The target is an integrase from unclassified Limnohabitans, possibly a single domain of it.

Target sequence: MAAAKSLTPAELQRVLAYIDTQAYAQRNRAMLMMTVAAGLRVSEVAGLTLGDVLDSTGAVRSEVFLASHRVKHGHARTIFINSRLQQELATFIATRTHLDPSFPLFASHRGPRRHFSPNTLAQHFYWLYRKAGVSGASSHSGRKTFLTSLASQGISVFVLAKLAGHKDIKTTMRYVTTSDDMLRKAVELV

Starting minibinder sequence: MSDLEKDLEDINKHGKNFIAKFESLGADPYDKKAKKKLKKEFLKEGYSEKIIDLALEILLMIFGD

Co-folded model of the target and the binder:
């Protein structure tokens, strides 16, 4: 099984520049940034609703809680949305005419109430990278880029494991203390 | 400071190097050949087998599905 590669900063900018020349630029830009700047899996991106990211005042939240039934492997986690990603989301949401909290954040071309399927969105990312001229990338590349970018800046591997949301080795995590403030500060480095 | 705390501090100190080496081998936490090769390379760099095994567990937590 071949693993997806991480994107370099130049490759990320190349993909963003390509998105900006295509239809649905703001939506596709925000979807990419949810993976690269918040570490979401494609299935998690596909399942987001407007209510997940907008508070009762209509402002973009800095934290999104994903309950266990909404995530792969059933491990609930908090997604931390940094200032840059909040701005990307606000810009995209400003293009929407209907802000019903139950509607998908990222609607497919079939209508404002239609989520992408996880498979369709994975295909979207695969072809996005190929059309942008970035070889070796796949739907996992955004999340891997998020984690490796923070690692390269010296972020604790334990903070990275917590941000990844993986329920792997509870024994190891018993001896590691992390705080929401540490996680929030970490994501601002992306 | 316990031995585990020292081991965790060592892993965190060198986390950048662990992840870079992992990526150079394809970044697949389930690939037994890649893990074996990664372990060989870390032994060559002077890490103990205990620390390497713990690092591999943490890499699975970061990059596993």
């Amino acid at each position: 099984m071949a693993a997806a590669k991480s994107l370099t900063p130049a490759e990320l900018q190349r993909v963003l520049a390509y998105i900006d020349t295509q239809a649905y630029a703001q939506r596709n830009r925000a979807m990419l940034m949810m993976t690269v700047a918040a570490g979401l899996r494609v299935s998690e991106v596909a399942g987001l609703t407007l209510g997940d990211v907008l508070d009762s005042t209509g402002a973009v939240r800095s934290e999104v809680f994903l309950a266990s039934h909404r995530v792969k492997h059933g491990h609930a986690r908090t997604i931390f949305i940094n200032s840059r990603l909040q701005q990307e989301l606000a810009t995209f949401i400003a293009t929407r005419t209907h802000l019903d909290p139950s509607f998908p954040l990222f609607a497919s071309h079939r209508g404002p109430r239609r989520h992408f399927s996880p498979n369709t969105l994975a295909q979207h990312f695969y072809w996005l990278y190929r059309k942008a001229g970035v070889s070796g990338a796949s739907s996992h590349s955004g999340r891997k880029t998020f984690l490796t970018s923070l690692a390269s800046q010296g972020i604790s591997v334990f903070v990275l494991a917590k941000l990844a949301g993986h329920k792997d080795i509870k024994t190891t995590m018993r001896y590691v203390t992390t705080s929401d403030d540490m996680l929030r500060k970490a994501v601002e480095l992306v | 400071m316990s031995d585990l705390e020292k081991d965790l501090e060592d892993i965190n100190k060198h986390g950048k190097n662990f992840i870079a080496k992992f990526e150079s081998l394809g970044a697949d936490p389930y690939d037994k050949k890649a893990k074996k090769k990664l372990k060989k390379e870390f032994l060559k760099e002077g890490y103990s087998e205990k620390i390497i095994d713990l690092a591999l567990e943490i890499l699975l937590m970061i990059f596993g599905d």

All structures and binding effects here are computed, so however plausible they seem, they remain unmeasured predictions.

Q: Binder M61, in helix 3, rests against target I169 and M173. What does M61A do?

A: The ranking is essentially unchanged, and the starting sequence remains the working design. Alanine only grazes target A161, A164 and H166. Losing most of the side chain costs little, which suggests that methionine's contacts are dispensable here.

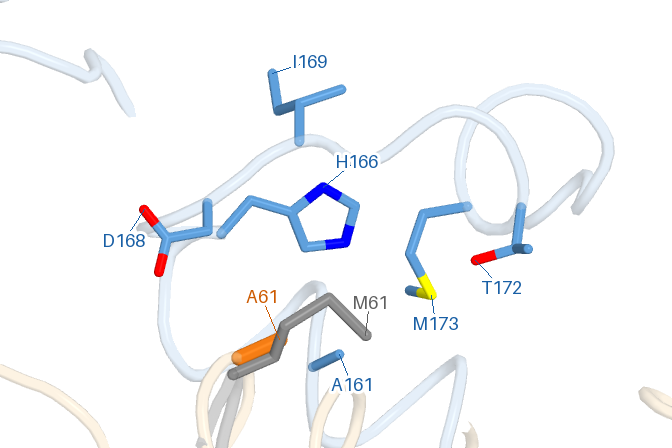
M61A is shown with the old side chain in gray, the new one in orange, and target residues, including I169 and M173, in blue. These views use one predicted model apiece and draw its polar contacts as dashes; only those that persist from model to model count as bonds in the text.

Q: Binder E23, in helix 1, hydrogen-bonds to target S6 and lies against target T148. How does E23D fare?

A: The calculation favors it, and it becomes the working design. Aspartate keeps both contacts and adds a salt bridge to target K144. Being one carbon shorter, it may fit this polar spot better and have less flexibility to lose on binding. How much the charge pairing adds is uncertain.

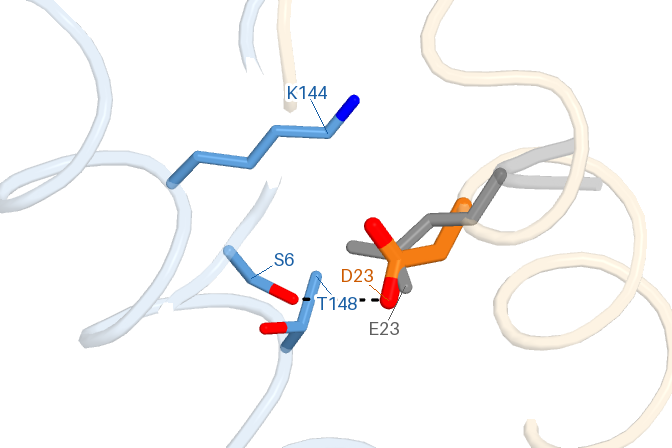
E23D is shown with target S6, K144 and T148.

Q: Binder K21, in helix 1, has no consistent contact with the target. What comes of K21I?

A: This design ranks higher, so the change is carried forward. Isoleucine makes no regular contact either, although a hydrogen bond from binder N12 to target S156, also seen at the start, reappears. An effect on the binder's own helices is possible, but the contacts do not explain the gain.

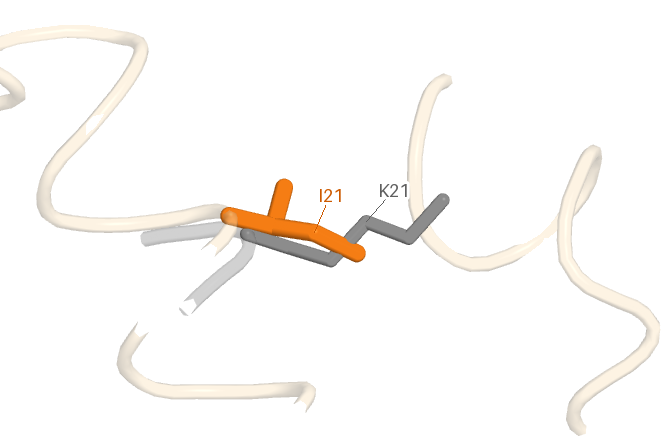
K21I is shown with no target residue near enough to draw.

Q: Binder E57, in helix 3, leans on target K170. What happens with E57F?

A: It is predicted to bind much more weakly and is dropped. The ring reaches target T172, M173 and V176, and the backbone of binder M61 gains a hydrogen bond to target H166. However, binder L4, N12 and I58 lose contacts with target T172, S156 and F158, respectively. The bulky ring may shift the binder, and it also removes a negative charge beside a target lysine.

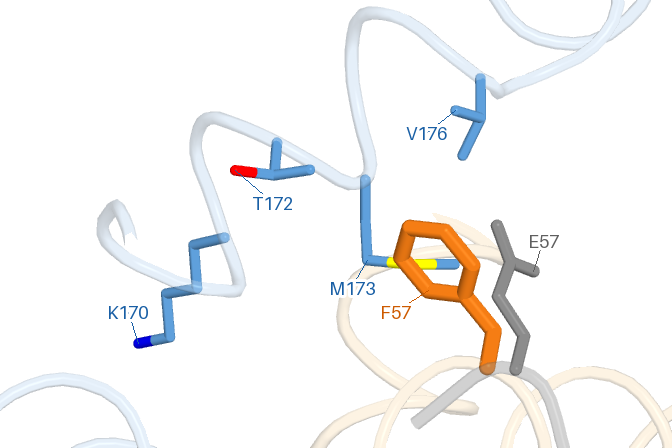
E57F is shown with target K170, T172, M173 and V176.

Q: Binder I11, in helix 1, brushes target V157, while binder M61 now touches target M173. How does I11V/M61A compare?

A: The pair is predicted to stabilize the complex and joins the working design. V11 makes no lasting target contact, and A61 skims target A164, H166 and I169. Binder N12 settles against target V157, while the L4, N12 and I58 contacts lost with E57F disappear here too, so those losses alone cannot explain either result. M61A was neutral earlier, which points tentatively to I11V.

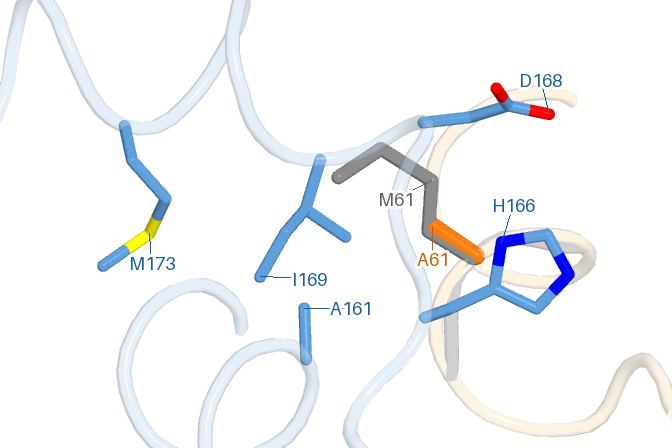
The M61A part of this design is shown with target residues including H166, I169 and M173.

Q: Binder F63, in helix 3, lies across target K144, L147 and T148. What is the effect of F63V?

A: The calculation strongly disfavors it, and F63 stays. No reliable binding arrangement emerges, so there are no new contacts to interpret. Valine probably cannot cover the surface that the ring spans, and its branching near the backbone also suits a helix less well.

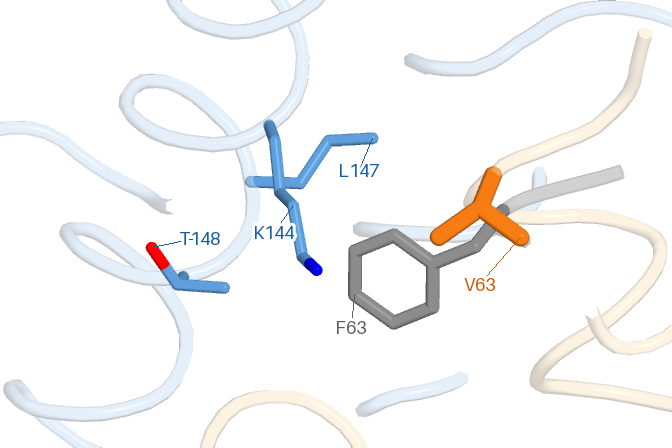
F63V is shown with target K144, L147 and T148.

Q: Binder E5, in helix 1, sits against target Y175. Where does E5Q rank?

A: It ranks about level with the working design and is not kept. Glutamine meets Y175 only lightly, while binder L8 picks up target T172. The two side chains are similar in size, and the negative charge appears to matter little.

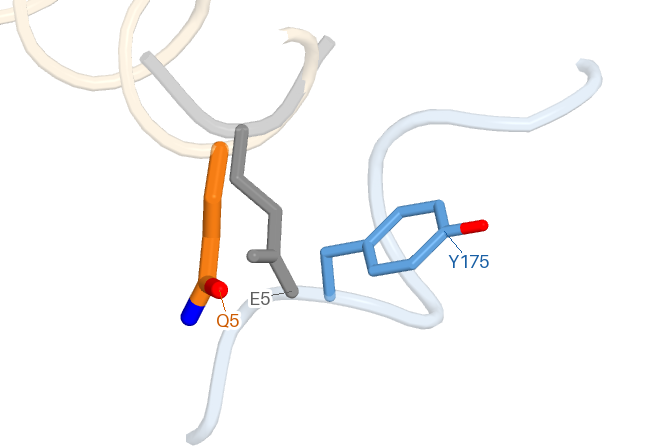
E5Q is shown with target Y175.

Q: Binder K16, in helix 1, touches target S152 and hydrogen-bonds to its backbone. What follows from K16R?

A: Predicted binding hardly moves, and lysine is retained. Arginine makes the same contacts, and binder L8 again reaches target T172. Either long, positive side chain seems able to donate the hydrogen bond.

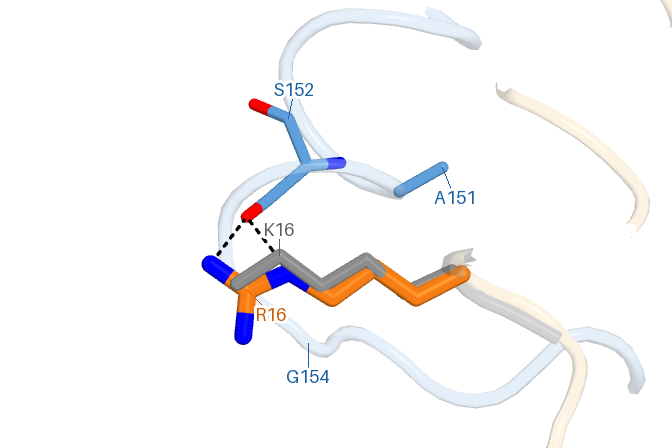
K16R is shown with target A151, S152 and G154.

Q: Binder A61 lightly touches target A164, H166 and I169. What does restoring methionine with A61M do?

A: The calculation has no clear preference, so alanine stays. Methionine reaches target K170 and M173, and binder F22 meets target K144, without evident benefit. Alanine and methionine have now tied twice, strengthening the case that I11V supplied the earlier gain, though the contacts do not show how.

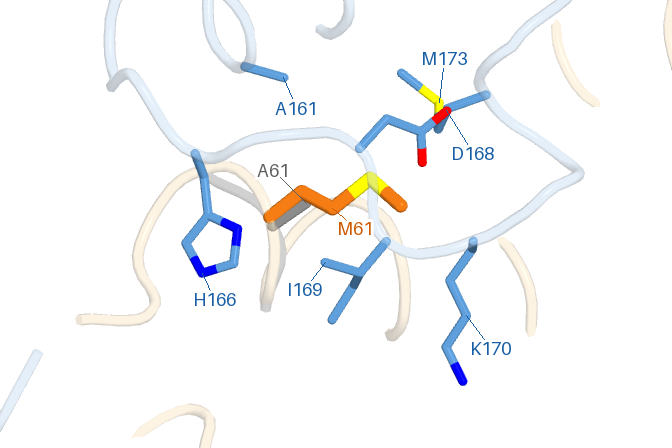
A61M is shown with target residues including I169, K170 and M173.

Q: Binder loop residue D28 touches target A2. In helix 3, binder L60 has no regular target contact, and A61 grazes target A164, H166 and I169. How does D28Q/L60K/A61L do?

A: Tighter binding is predicted, and all three changes enter the working design. L61 nestles against target I169 and M173, Q28 brushes target K144, and K60 still makes no consistent contact. Binder D23 loses its salt bridge to K144, but that target lysine now touches binder F22 and hydrogen-bonds to the backbone of binder G26. Binder A27 also forms a backbone-to-backbone hydrogen bond with target A4. A better seated loop and leucine's nonpolar contacts could both help, but no single change can be credited.

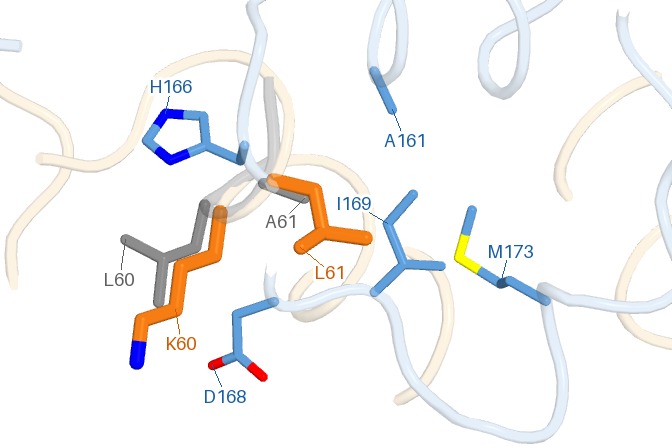
A61L and L60K are shown with target residues including H166, I169 and M173.

Q: Binder loop residue A27 touches target A4, and their backbones share a hydrogen bond. Binder F63 has a similar bond with target M1 and covers target L147 and T148. What about A27V/F63M?

A: This design ranks far lower and is set aside. The calculation cannot place it on the target with confidence. Valine may crowd the loop, and flexible methionine may be a poor substitute for a flat ring. The F63V result casts suspicion on position 63, but the two changes are not separated here.

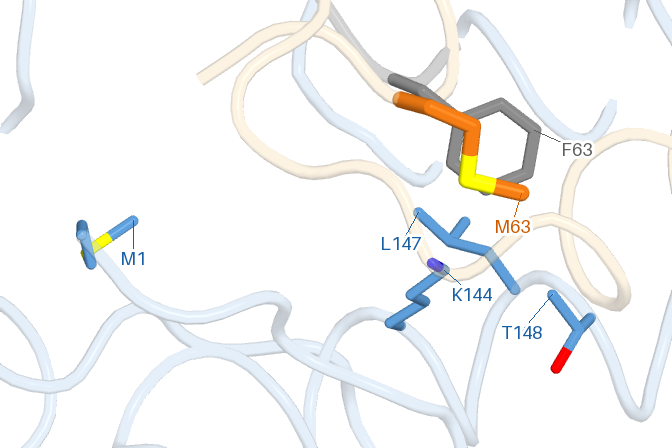
The F63M part of this design is shown with target M1, K144, L147 and T148.

Q: Binder D23 hydrogen-bonds to target S6 and rests against target T148. What results from D23N?

A: The ranking holds about steady, and aspartate remains. Asparagine preserves both contacts. With the salt bridge already absent from the working design, a short side chain able to hydrogen-bond seems to matter more than charge.

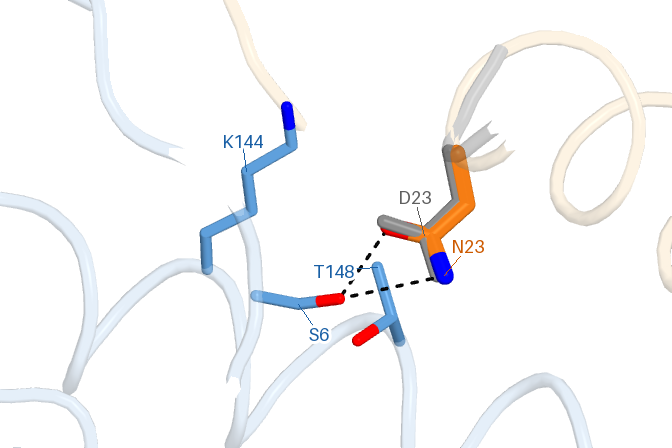
D23N is shown with target S6, K144 and T148.

Q: Binder L4, in helix 1, grazes target Y175. Binder D23 contacts target S6 and T148, and binder L61 meets target I169 and M173. How does L4K/D23I/L61A fare?

A: It is predicted to destabilize the complex substantially, so none of the changes is kept. K4 lies against Y175, A61 holds only I169, and I23 touches T148 but loses the S6 hydrogen bond. Binder K16 lets go of target S152, and binder I19 of T148, although binder N12 and I58 regain target S156 and F158. Lost polar contacts along helix 1 are a plausible cause, but any of the changes could contribute.

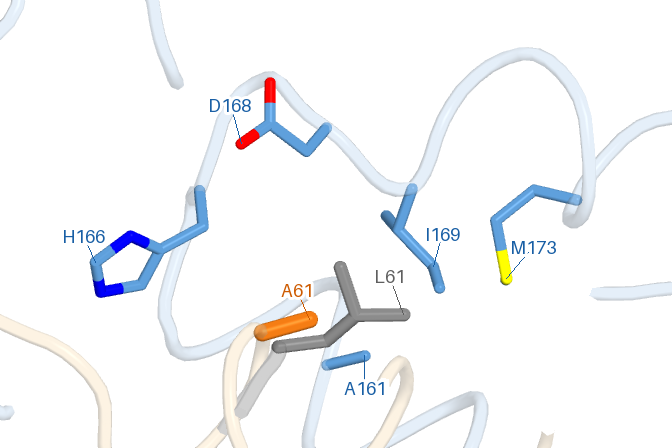
The L61A part of this design is shown with target residues including I169 and M173.

Q: Binder L4 just reaches target Y175, and binder loop residue Y30 brushes target M1. What does L4N/Y30L bring?

A: Predicted binding is far weaker, and the working design stands. N4 still skims Y175, while L30 has no persistent target contact. Binder D23 recovers its salt bridge to target K144, but binder G26 loses its bond to that residue, and binder A27 parts from target A4. The loop may have been unseated, though the responsible change is unknown.

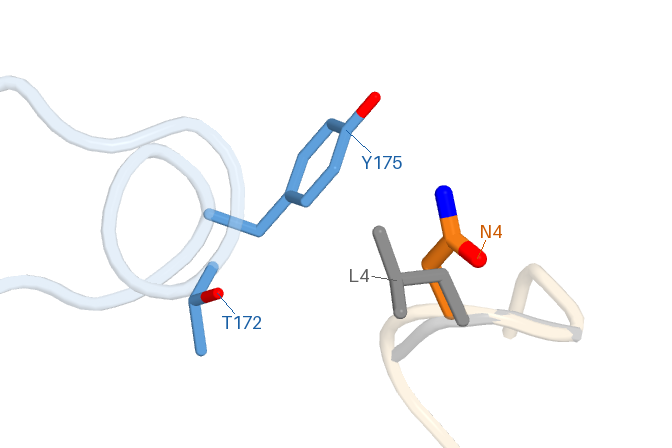
The L4N part of this design is shown with target T172 and Y175.

Q: In helix 1, binder L4 brushes target Y175, and L8 touches target F158 and T172. Binder D65, the last residue, touches and hydrogen-bonds to target M1, forms a salt bridge with target K72, and bonds through its backbone to target H73. Where does L4A/L8T/D65V land?

A: It falls far down the ranking and is not adopted. Binder A4 has no regular contact, T8 touches target F158 and M173, and V65 keeps only a glancing contact with M1. Binder I58 takes over M173 from binder L61, whose backbone gains a bond to target H166. Losing the polar network of D65 could be costly, as could shrinking two leucines, and this design cannot distinguish them.

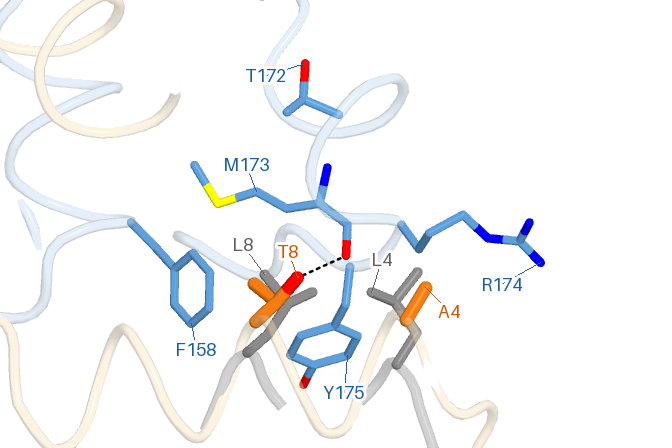
L8T and L4A are shown with target residues including F158, T172, M173 and Y175.

Q: Binder G26, in the loop after helix 1, hydrogen-bonds through its backbone to target K144. What is the effect of G26E?

A: It is heavily disfavored by the calculation, and glycine stays. No dependable model of the complex results. Although glutamate could in principle pair with lysine, this turn may need a backbone shape that glycine adopts most easily, or may lack room for a side chain.

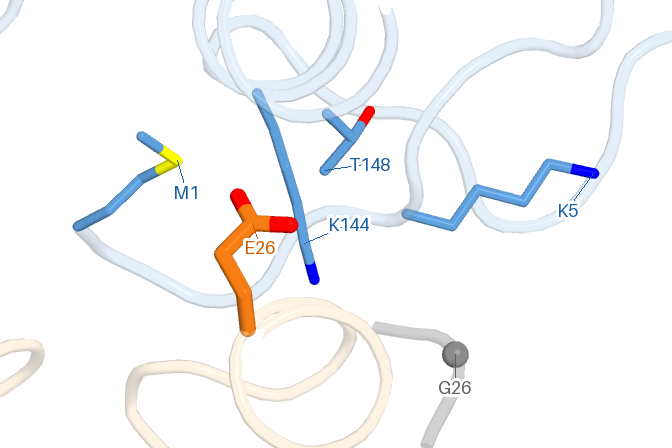
G26E is laid onto the earlier design's pose, with target M1, K5, K144 and T148.

The best design overall is the one produced by D28Q/L60K/A61L. It differs from the start by I11V/K21I/E23D/D28Q/L60K/M61L, ranks far higher, and has a confidently predicted interface.

Final sequence: MSDLEKDLEDVNKHGKNFIAIFDSLGAQPYDKKAKKKLKKEFLKEGYSEKIIDLALEILKLIFGD

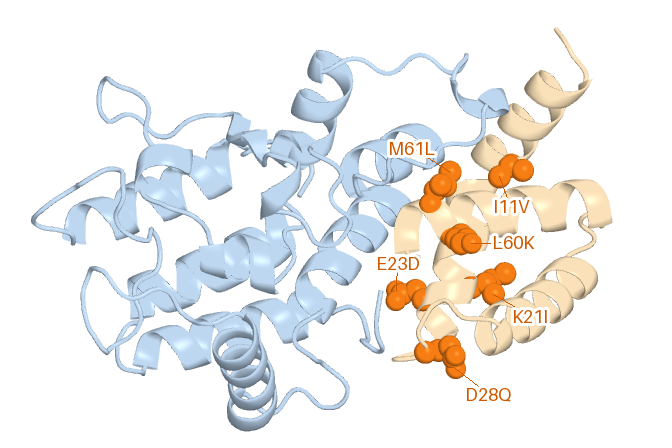
The final complex shows the target in pale blue and the binder in pale orange, with side chains that differ from the start as orange spheres.

For this target, the predictions favor a nonpolar center bordered by hydrogen bonds. Binder F63 covers target L147 and T148, and neither design replacing its ring yields a reliable complex. Binder L61 meets target I169 and M173, though that position also tolerates alanine or methionine. Binder I62 sits among target L147, V157, L160 and A161, with binder L8, I19 and I58 extending the nonpolar surface. Positions 19, 58 and 62 were never varied, so their importance is inferred from the models.

Around that center, the calculation favors short, polar aspartate or asparagine at binder position 23 for target S6, accepts lysine or arginine at 16 for the backbone of target S152, and prefers glycine at 26 beside target K144. Binder N12 bonds to the backbone of target V157, A27 to that of target A4, and D65 pairs with target K72. V11 and I21 are also favored, for reasons the contacts leave open.

The predictions argue against phenylalanine at 57, valine at 63 and glutamate at 26. They also advise caution in replacing L4, L8, A27, Y30 or D65, or making position 23 nonpolar, although those changes were disfavored only in combinations.